# Shaping a minibinder for guanine deaminase

This site on guanine deaminase poses a mixed chemical problem. Its helices and strands expose acidic and basic side chains beside small nonpolar patches, so a binder has to cover greasy surface without stranding polar groups away from water.

Target sequence: MTTSISAEQEWLDEAVRIAETNVANGGGPFGALIVKDGEIVSTGVNRVTANLDPTAHAEVVAIRAACQALGTFKLDGCVLVSSCEPCPMCLSSALWARVDKVLFAADRDDAAKAGFDDRAFYELFDRPRDTWTVPVTRLSAKDGFAPFAAWLDKSDRTDY

Starting binder, 64 residues: SEKFRKSKNGKALQRALKALAANNATYQEMMTSAEVFKRNFKKKGTDSDVTEQDLRDLVDLALQ

The predicted pose of the binder on its target:
Amino acid sequence: MTTSISAEQEWLDEAVRIAETNVANGGGPFGALIVKDGEIVSTGVNRVTANLDPTAHAEVVAIRAACQALGTFKLDGCVLVSSCEPCPMCLSSALWARVDKVLFAADRDDAAKAGFDDRAFYELFDRPRDTWTVPVTRLSAKDGFAPFAAWLDKSDRTDY
Amino acid sequence: SEKFRKSKNGKALQRALKALAANNATYQEMMTSAEVFKRNFKKKGTDSDVTEQDLRDLVDLALQ
Repeated sequence: MTTSISAEQEWLDEAVRIAETNVANGGGPFGALIVKDGEIVSTGVNRVTANLDPTAHAEVVAIRAACQALGTFKLDGCVLVSSCEPCPMCLSSALWARVDKVLFAADRDDAAKAGFDDRAFYELFDRPRDTWTVPVTRLSAKDGFAPFAAWLDKSDRTDY
Repeated sequence: SEKFRKSKNGKALQRALKALAANNATYQEMMTSAEVFKRNFKKKGTDSDVTEQDLRDLVDLALQ
């Protein structure tokens, strides 16, 4: 009986291996890859403490590195491969990057067992905004459109 | 080697390493990334003879 591993499973295994190595190197247990047309474009690890940057999750690091490596801000044709289910920030980042697919190995419950509980953010975003403990408030909207009007009037703008 | 550095795979790795260096990746993180690329090259049957020294040379270059 023979067993084969899909390319996607092999990419997931690499992301997990990156995550394990990062723990040995003193970082958080997260790793990510960006793949385009079957080719690895970039890797990423958690750099939150190393960079003093709360947004430096493995997925964000991998996305930023891929954009620089490819010379673009759009990752169509790419797959984000993460050792762990992306938190809402990382998932939104992947959607803004226009990746074709997101794959992950460990889920949010696995991460919670290790003390990384971003399930609370998923639950928060499912609730009405007026129930949030961090207020998100709109003040005066009259002049708020002016930047968008300037943008729309700019004939040489790069749409994204 | 110069042959590898000029190849399609060598250029792809160089771009990835330069991006990591620009984002303050450590030497160890960059070597981890390079090893991931090398394993993928071997899996695809391309550039299977790339050495650890080739990887170190490219990481060193990206850090300059």

The binder meets the site through its second and third helices and the loop between them. Every structure and effect here is computed, by comparing predicted interfaces, and none is measured. Each mutant is made by editing the binder that is the best design so far.

## Ser33→Tyr

Is binding diminished in the Ser33→Tyr mutant? Yes, it is predicted to be greatly diminished. Ser33, in the third helix, sits against target Thr43 and hydrogen-bonds to it. The mutant cannot be placed reliably, perhaps because a ring is too bulky for this spot.

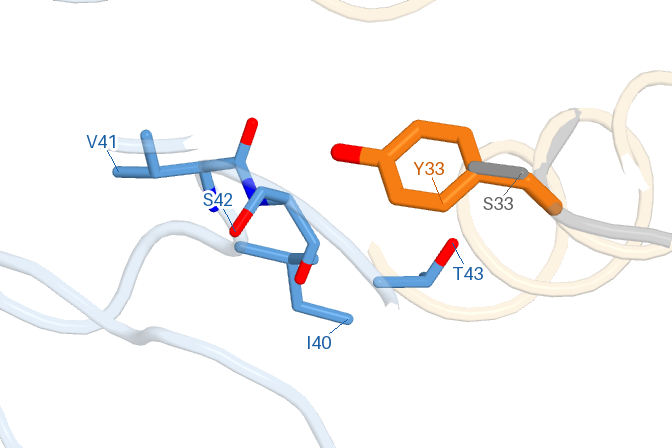
Ser33→Tyr is laid onto the earlier pose, with the old side chain gray, the new one orange, and target Ile40, Val41, Ser42 and Thr43 blue. These views use one predicted model apiece and draw its polar contacts as dashes; only those that persist from model to model count as bonds in the text.

## Glu29→Tyr and Phe37→Trp

Does the mutant with Glu29→Tyr and Phe37→Trp bind less or more avidly? Far less avidly, by prediction. In the third helix, Glu29 forms a salt bridge with target Arg47, while Phe37 covers target Ile40 and Val41. The new arrangement is uncertain, and neither edit can be blamed alone.

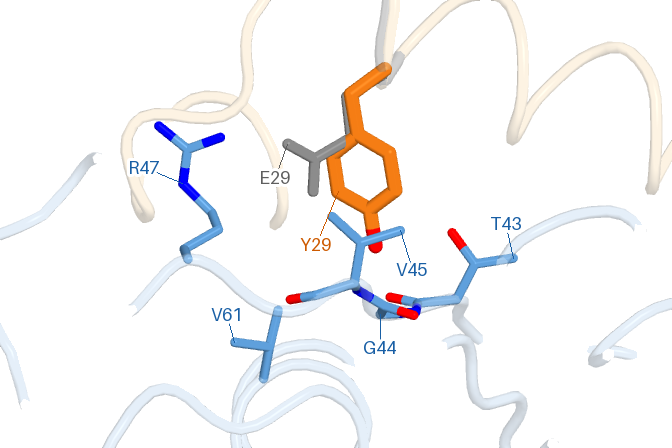
Glu29→Tyr is overlaid on the earlier pose near target Thr43, Val45 and Arg47.

## Ala19→Phe

If you order the Ala19→Phe mutant, should you expect better or worse binding? Worse; predicted binding drops. Ala19, in the second helix, rests against target Ala65. No dependable placement emerges with phenylalanine, which may crowd the facing helices.

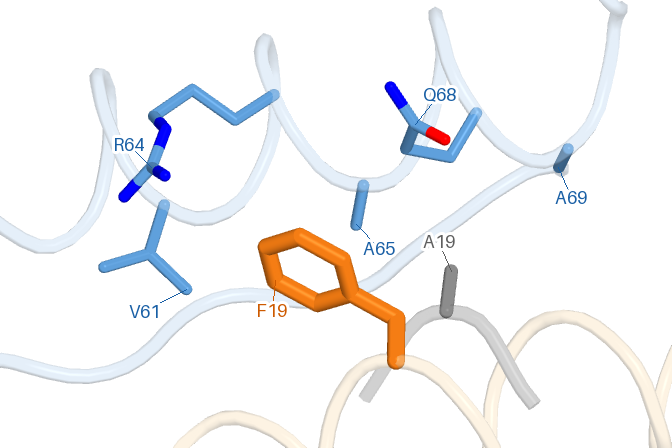
Ala19→Phe is shown with target Val61, Ala65 and Ala69.

## Asn23→Val and Lys44→His

After Asn23→Val and Lys44→His, how well does the binder bind? Less well than before, the prediction suggests. Second-helix Asn23 hydrogen-bonds to target Gln68; third-helix Lys44 pairs with target Glu39 and bonds to the target Gly38 backbone. Either edit could cost polar contacts, but the mutant's geometry is unresolved.

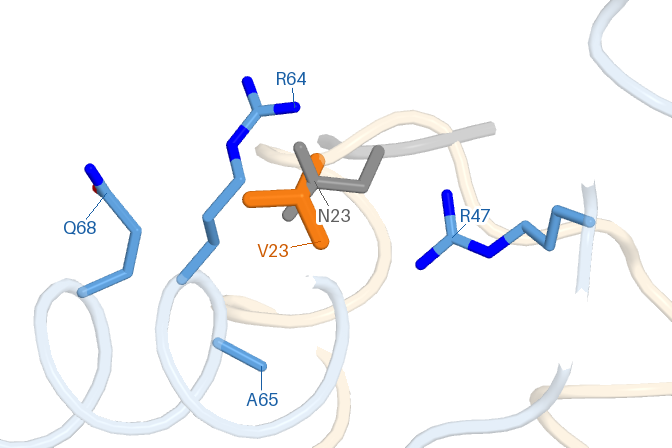
Asn23→Val appears beside target Arg47, Arg64, Ala65 and Gln68.

## Glu29→Val

Does the Glu29→Val mutant bind more tightly than the best design so far? No, it is predicted to bind less tightly. Glu29 touches target Val45 as well as pairing with target Arg47. Valine's contacts are uncertain, but it cannot form a salt bridge, which plausibly explains the loss.

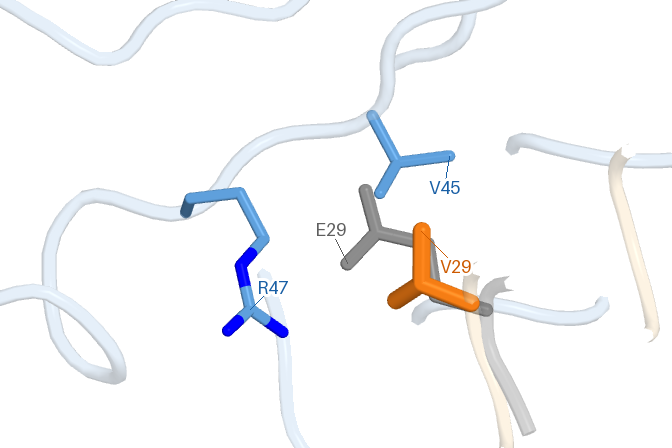
Glu29→Val is drawn with target Val45 and Arg47.

## Arg39→Gln

Is binding diminished by Arg39→Gln? Yes, modelled binding is diminished. Arg39, in the third helix, pairs with target Glu14 while lying against the like-charged target Arg17. The mutant has no trustworthy fit; the salt bridge may be worth more than relief from repulsion.

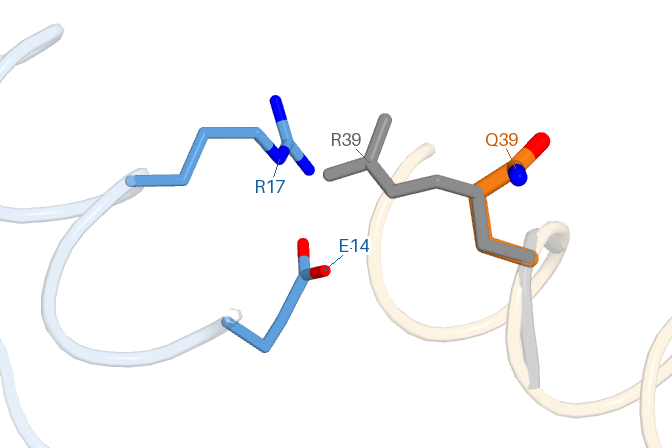
Arg39→Gln is shown with target Glu14 and Arg17.

## Asn24→Tyr

Does the Asn24→Tyr mutant bind less or more avidly? Less avidly, as computed. Loop residue Asn24 hydrogen-bonds through its backbone to target Arg47. Tyrosine could in principle do the same, and its position is unclear, so the contacts leave the drop unexplained.

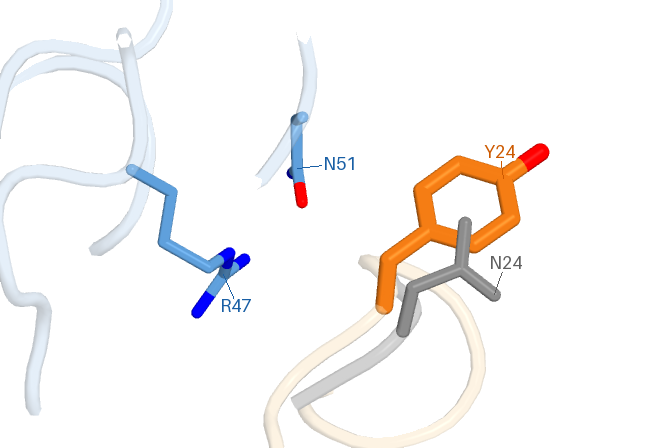
Asn24→Tyr appears near target Arg47 and Asn51.

## Asn23→Leu

Would ordering Asn23→Leu get you a better or worse binder? Neither; predicted binding is about the same. The hydrogen bond to target Gln68 gives way to packing against target Arg64 and Ala65 and a backbone bond to target Asn51. The trade seems even, and the edit is not kept.

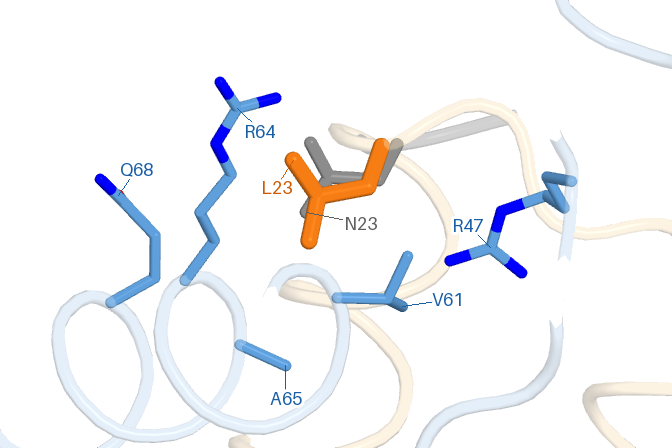
Asn23→Leu is drawn among target Arg64, Ala65 and Gln68.

## Ala22→Leu

After Ala22→Leu, how well does the binder bind? About as well as before, by prediction. Both side chains only graze target Gln68 from the second helix, so the extra bulk apparently finds little to cover. Alanine stays.

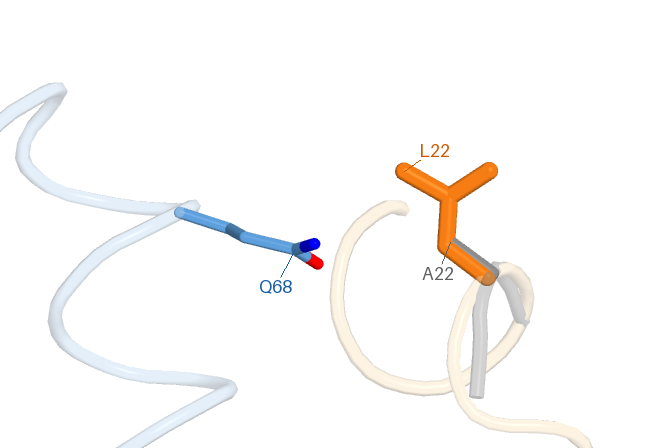
Ala22→Leu is shown beside target Gln68.

## Ser33→Asp

Does the Ser33→Asp mutant bind more tightly? No, it is expected to bind less tightly, and it has no reliable placement. Serine offers target Thr43 a small, neutral hydroxyl. Together with the tyrosine result, this suggests little tolerance for added bulk or negative charge.

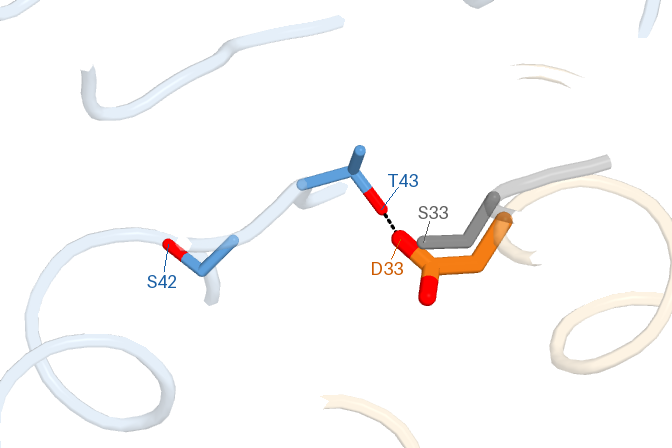
Ser33→Asp appears with target Ser42 and Thr43.

## Lys43→Arg

Is binding diminished in the Lys43→Arg mutant? No; predicted binding is enhanced. Third-helix Lys43 lies against target Glu10 and forms a salt bridge with it. Arginine keeps only the packing in this structure, so the contacts do not explain the gain. The edit is carried forward.

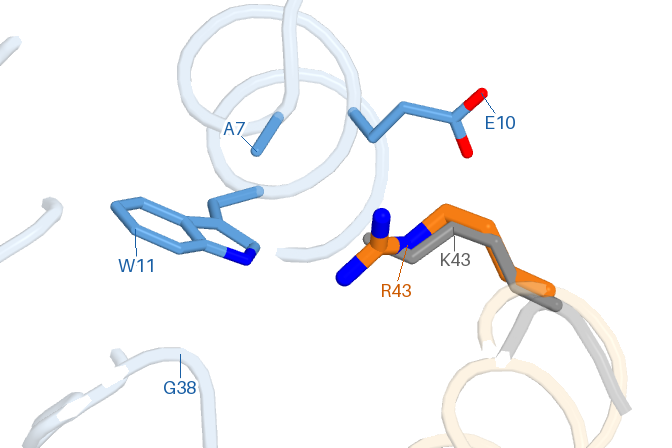
Lys43→Arg is drawn with target Ala7, Glu10 and Trp11.

## Phe37→Tyr

Does the Phe37→Tyr mutant bind less or more avidly than the best design so far? Less avidly, as modelled. Phenylalanine meets nonpolar target Ile40 and Val41. Where tyrosine settles is uncertain, but its hydroxyl may be costly to bury there.

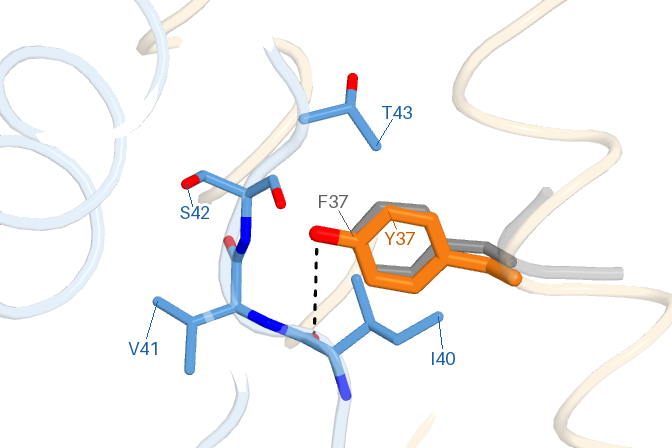
Phe37→Tyr is shown along target Ile40, Val41, Ser42 and Thr43.

## Asn23→Gln

If you order the Asn23→Gln mutant, should you expect better or worse binding? Far better; predicted binding improves greatly. Asn23 at this stage bonds to target Gln68 and, through its backbone, to target Arg47. Glutamine gives up Gln68, keeps the Arg47 bond and adds a backbone bond to target Asn51. It also rests on target Val61 and hydrogen-bonds to that residue's backbone, probably because the extra methylene extends the amide's reach. This edit joins Arg43 in the best design so far.

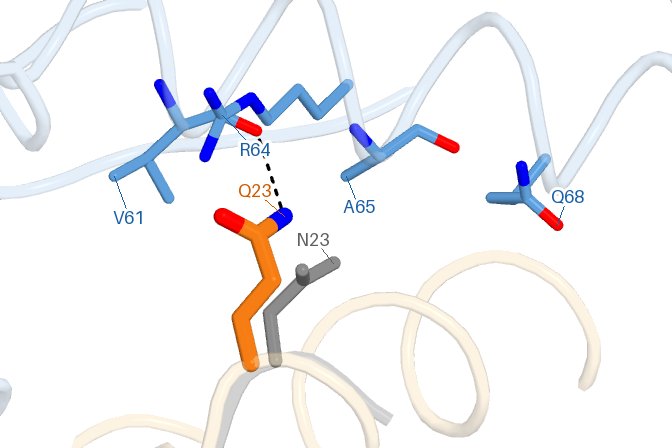
Asn23→Gln appears among target Val61, Arg64, Ala65 and Gln68.

## Asn40→Leu

After Asn40→Leu, how well does the binder bind? About as well as before, the prediction suggests. Third-helix Asn40 touches target Ile40 and bonds to the target Gly38 backbone. Leucine swaps that bond for added packing against target Trp11 and Glu14, apparently a fair exchange. The edit is set aside.

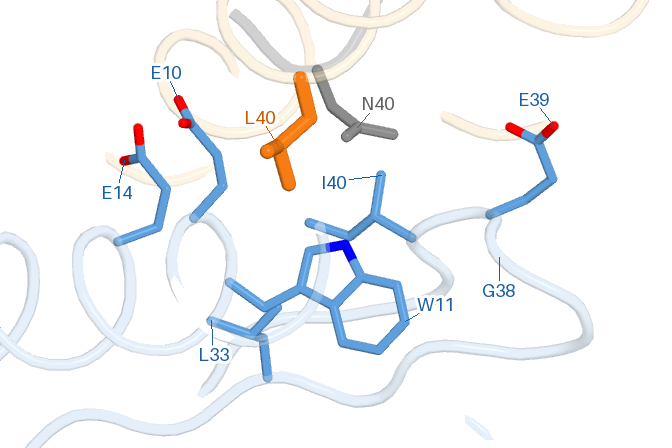
Asn40→Leu is drawn with target Trp11, Glu14, Gly38 and Ile40.

## Phe37→His

Does the Phe37→His mutant bind more tightly? No, less tightly, as computed. Histidine keeps contact with target Ile40 but loses target Val41. Binder Val36 now reaches target Ile40, and binder Lys44 bonds to the target Asp37 backbone, yet these gains do not compensate. As with tyrosine, a more polar ring seems to suit this patch poorly.

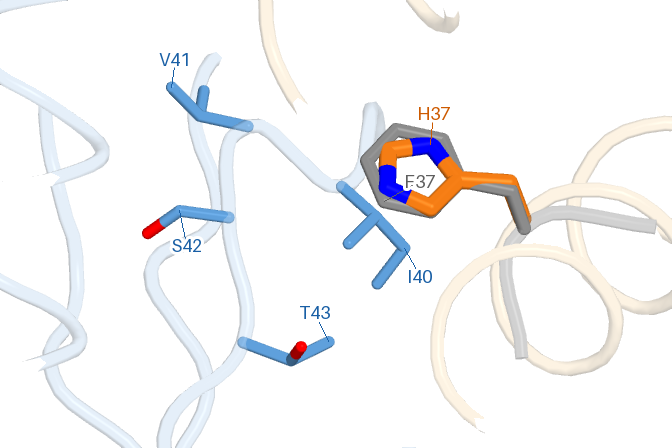
Phe37→His is shown along target Ile40, Val41, Ser42 and Thr43.

## Gln23→Lys

Is binding diminished by Gln23→Lys? Yes, predicted binding is sharply diminished, and no convincing complex emerges. Lysine lacks the amide that bonds to the target Val61 backbone, and it may bring positive charge too near target Arg64.

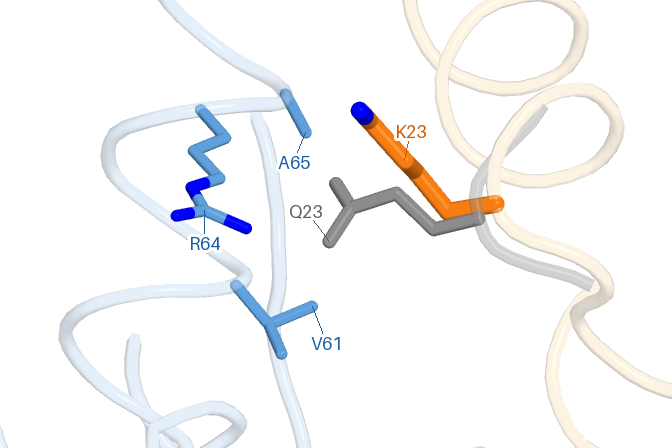
Gln23→Lys appears with target Val61, Arg64 and Ala65.

## Thr32→Asp and Asn40→His

Does the mutant with Thr32→Asp and Asn40→His bind less or more avidly? More avidly, by prediction. Position 32, in the third helix, trades packing against target Thr21 for a hydrogen bond to target Asn25. His40 preserves asparagine's contacts with target Gly38 and Ile40 and adds a hydrogen bond to target Glu39. Either new bond could help, so neither edit gets sole credit. Both are carried forward.

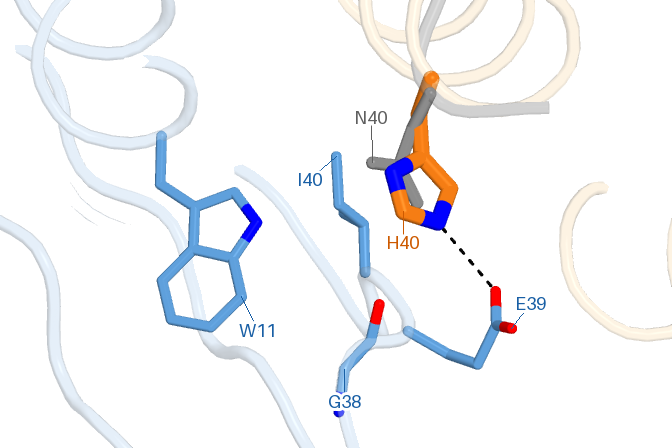
Asn40→His is drawn with target Trp11, Gly38, Glu39 and Ile40.

## Gln23→Tyr

Would ordering Gln23→Tyr get you a better or worse binder? Far worse; predicted binding falls steeply. Tyrosine keeps the backbone bond to target Asn51, hydrogen-bonds to target Arg64 and lies against it and target Ala65. It loses the bonds to target Val61 and Arg47, which appear to matter more.

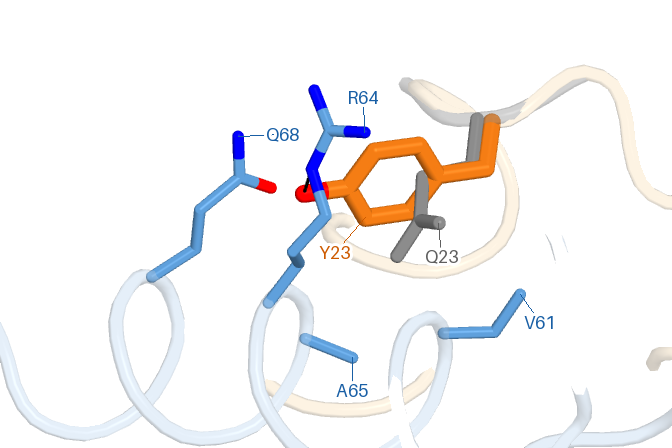
Gln23→Tyr is shown among target Val61, Arg64, Ala65 and Gln68.

## Arg15→Asn

After Arg15→Asn, how well does the binder bind? About as well as before, as modelled. This second-helix position still touches target Ala69 but no longer bonds to its backbone, and binder Gln23 loses contact with target Arg64. Those contacts seem to contribute little. Arginine stays.

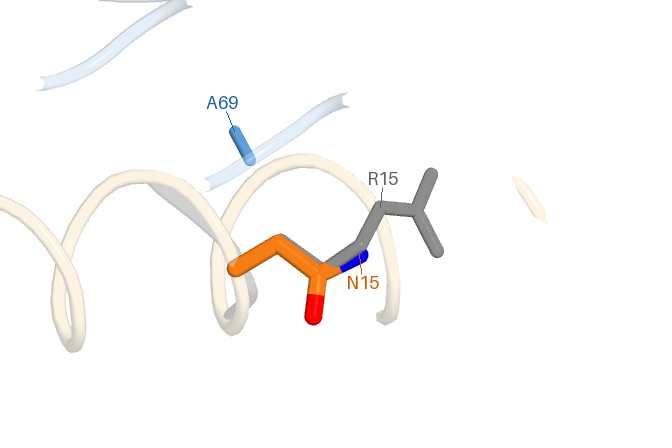
Arg15→Asn appears beside target Ala69.

## What this target wants

The best design overall carries Asn23→Gln, Thr32→Asp, Asn40→His and Lys43→Arg. It is predicted to bind far better than the start, with a confidently modelled interface.

Final sequence: SEKFRKSKNGKALQRALKALAAQNATYQEMMDSAEVFKRHFKRKGTDSDVTEQDLRDLVDLALQ

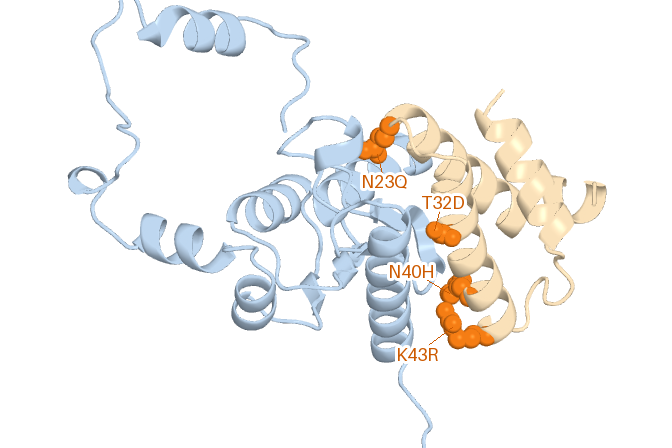
The final complex shows the target in pale blue and the binder in pale orange, with side chains that differ from the start as orange spheres.

On the binder's second helix and loop, the predictions favor glutamine at 23, whose neutral amide reaches the target Val61 backbone, along with a small residue at 19 and asparagine at 24. Positions 15 and 22 tolerate the replacements tried.

On the third helix, they favor serine's small hydroxyl at 33 against target Thr43 and a nonpolar ring at 37 against target Ile40. Complementary charges flank this core: binder Glu29 pairs with target Arg47, binder Arg39 with target Glu14, and, in the final complex, binder Arg43 with target Glu10 and Glu14. Binder Asp32 and His40 are favored as a pair of hydrogen-bonding residues.

The predictions argue against large rings at binder positions 19, 23, 24 and 33, lysine at 23, aspartate at 33, polar rings at 37, and removing the charge at 29 or 39.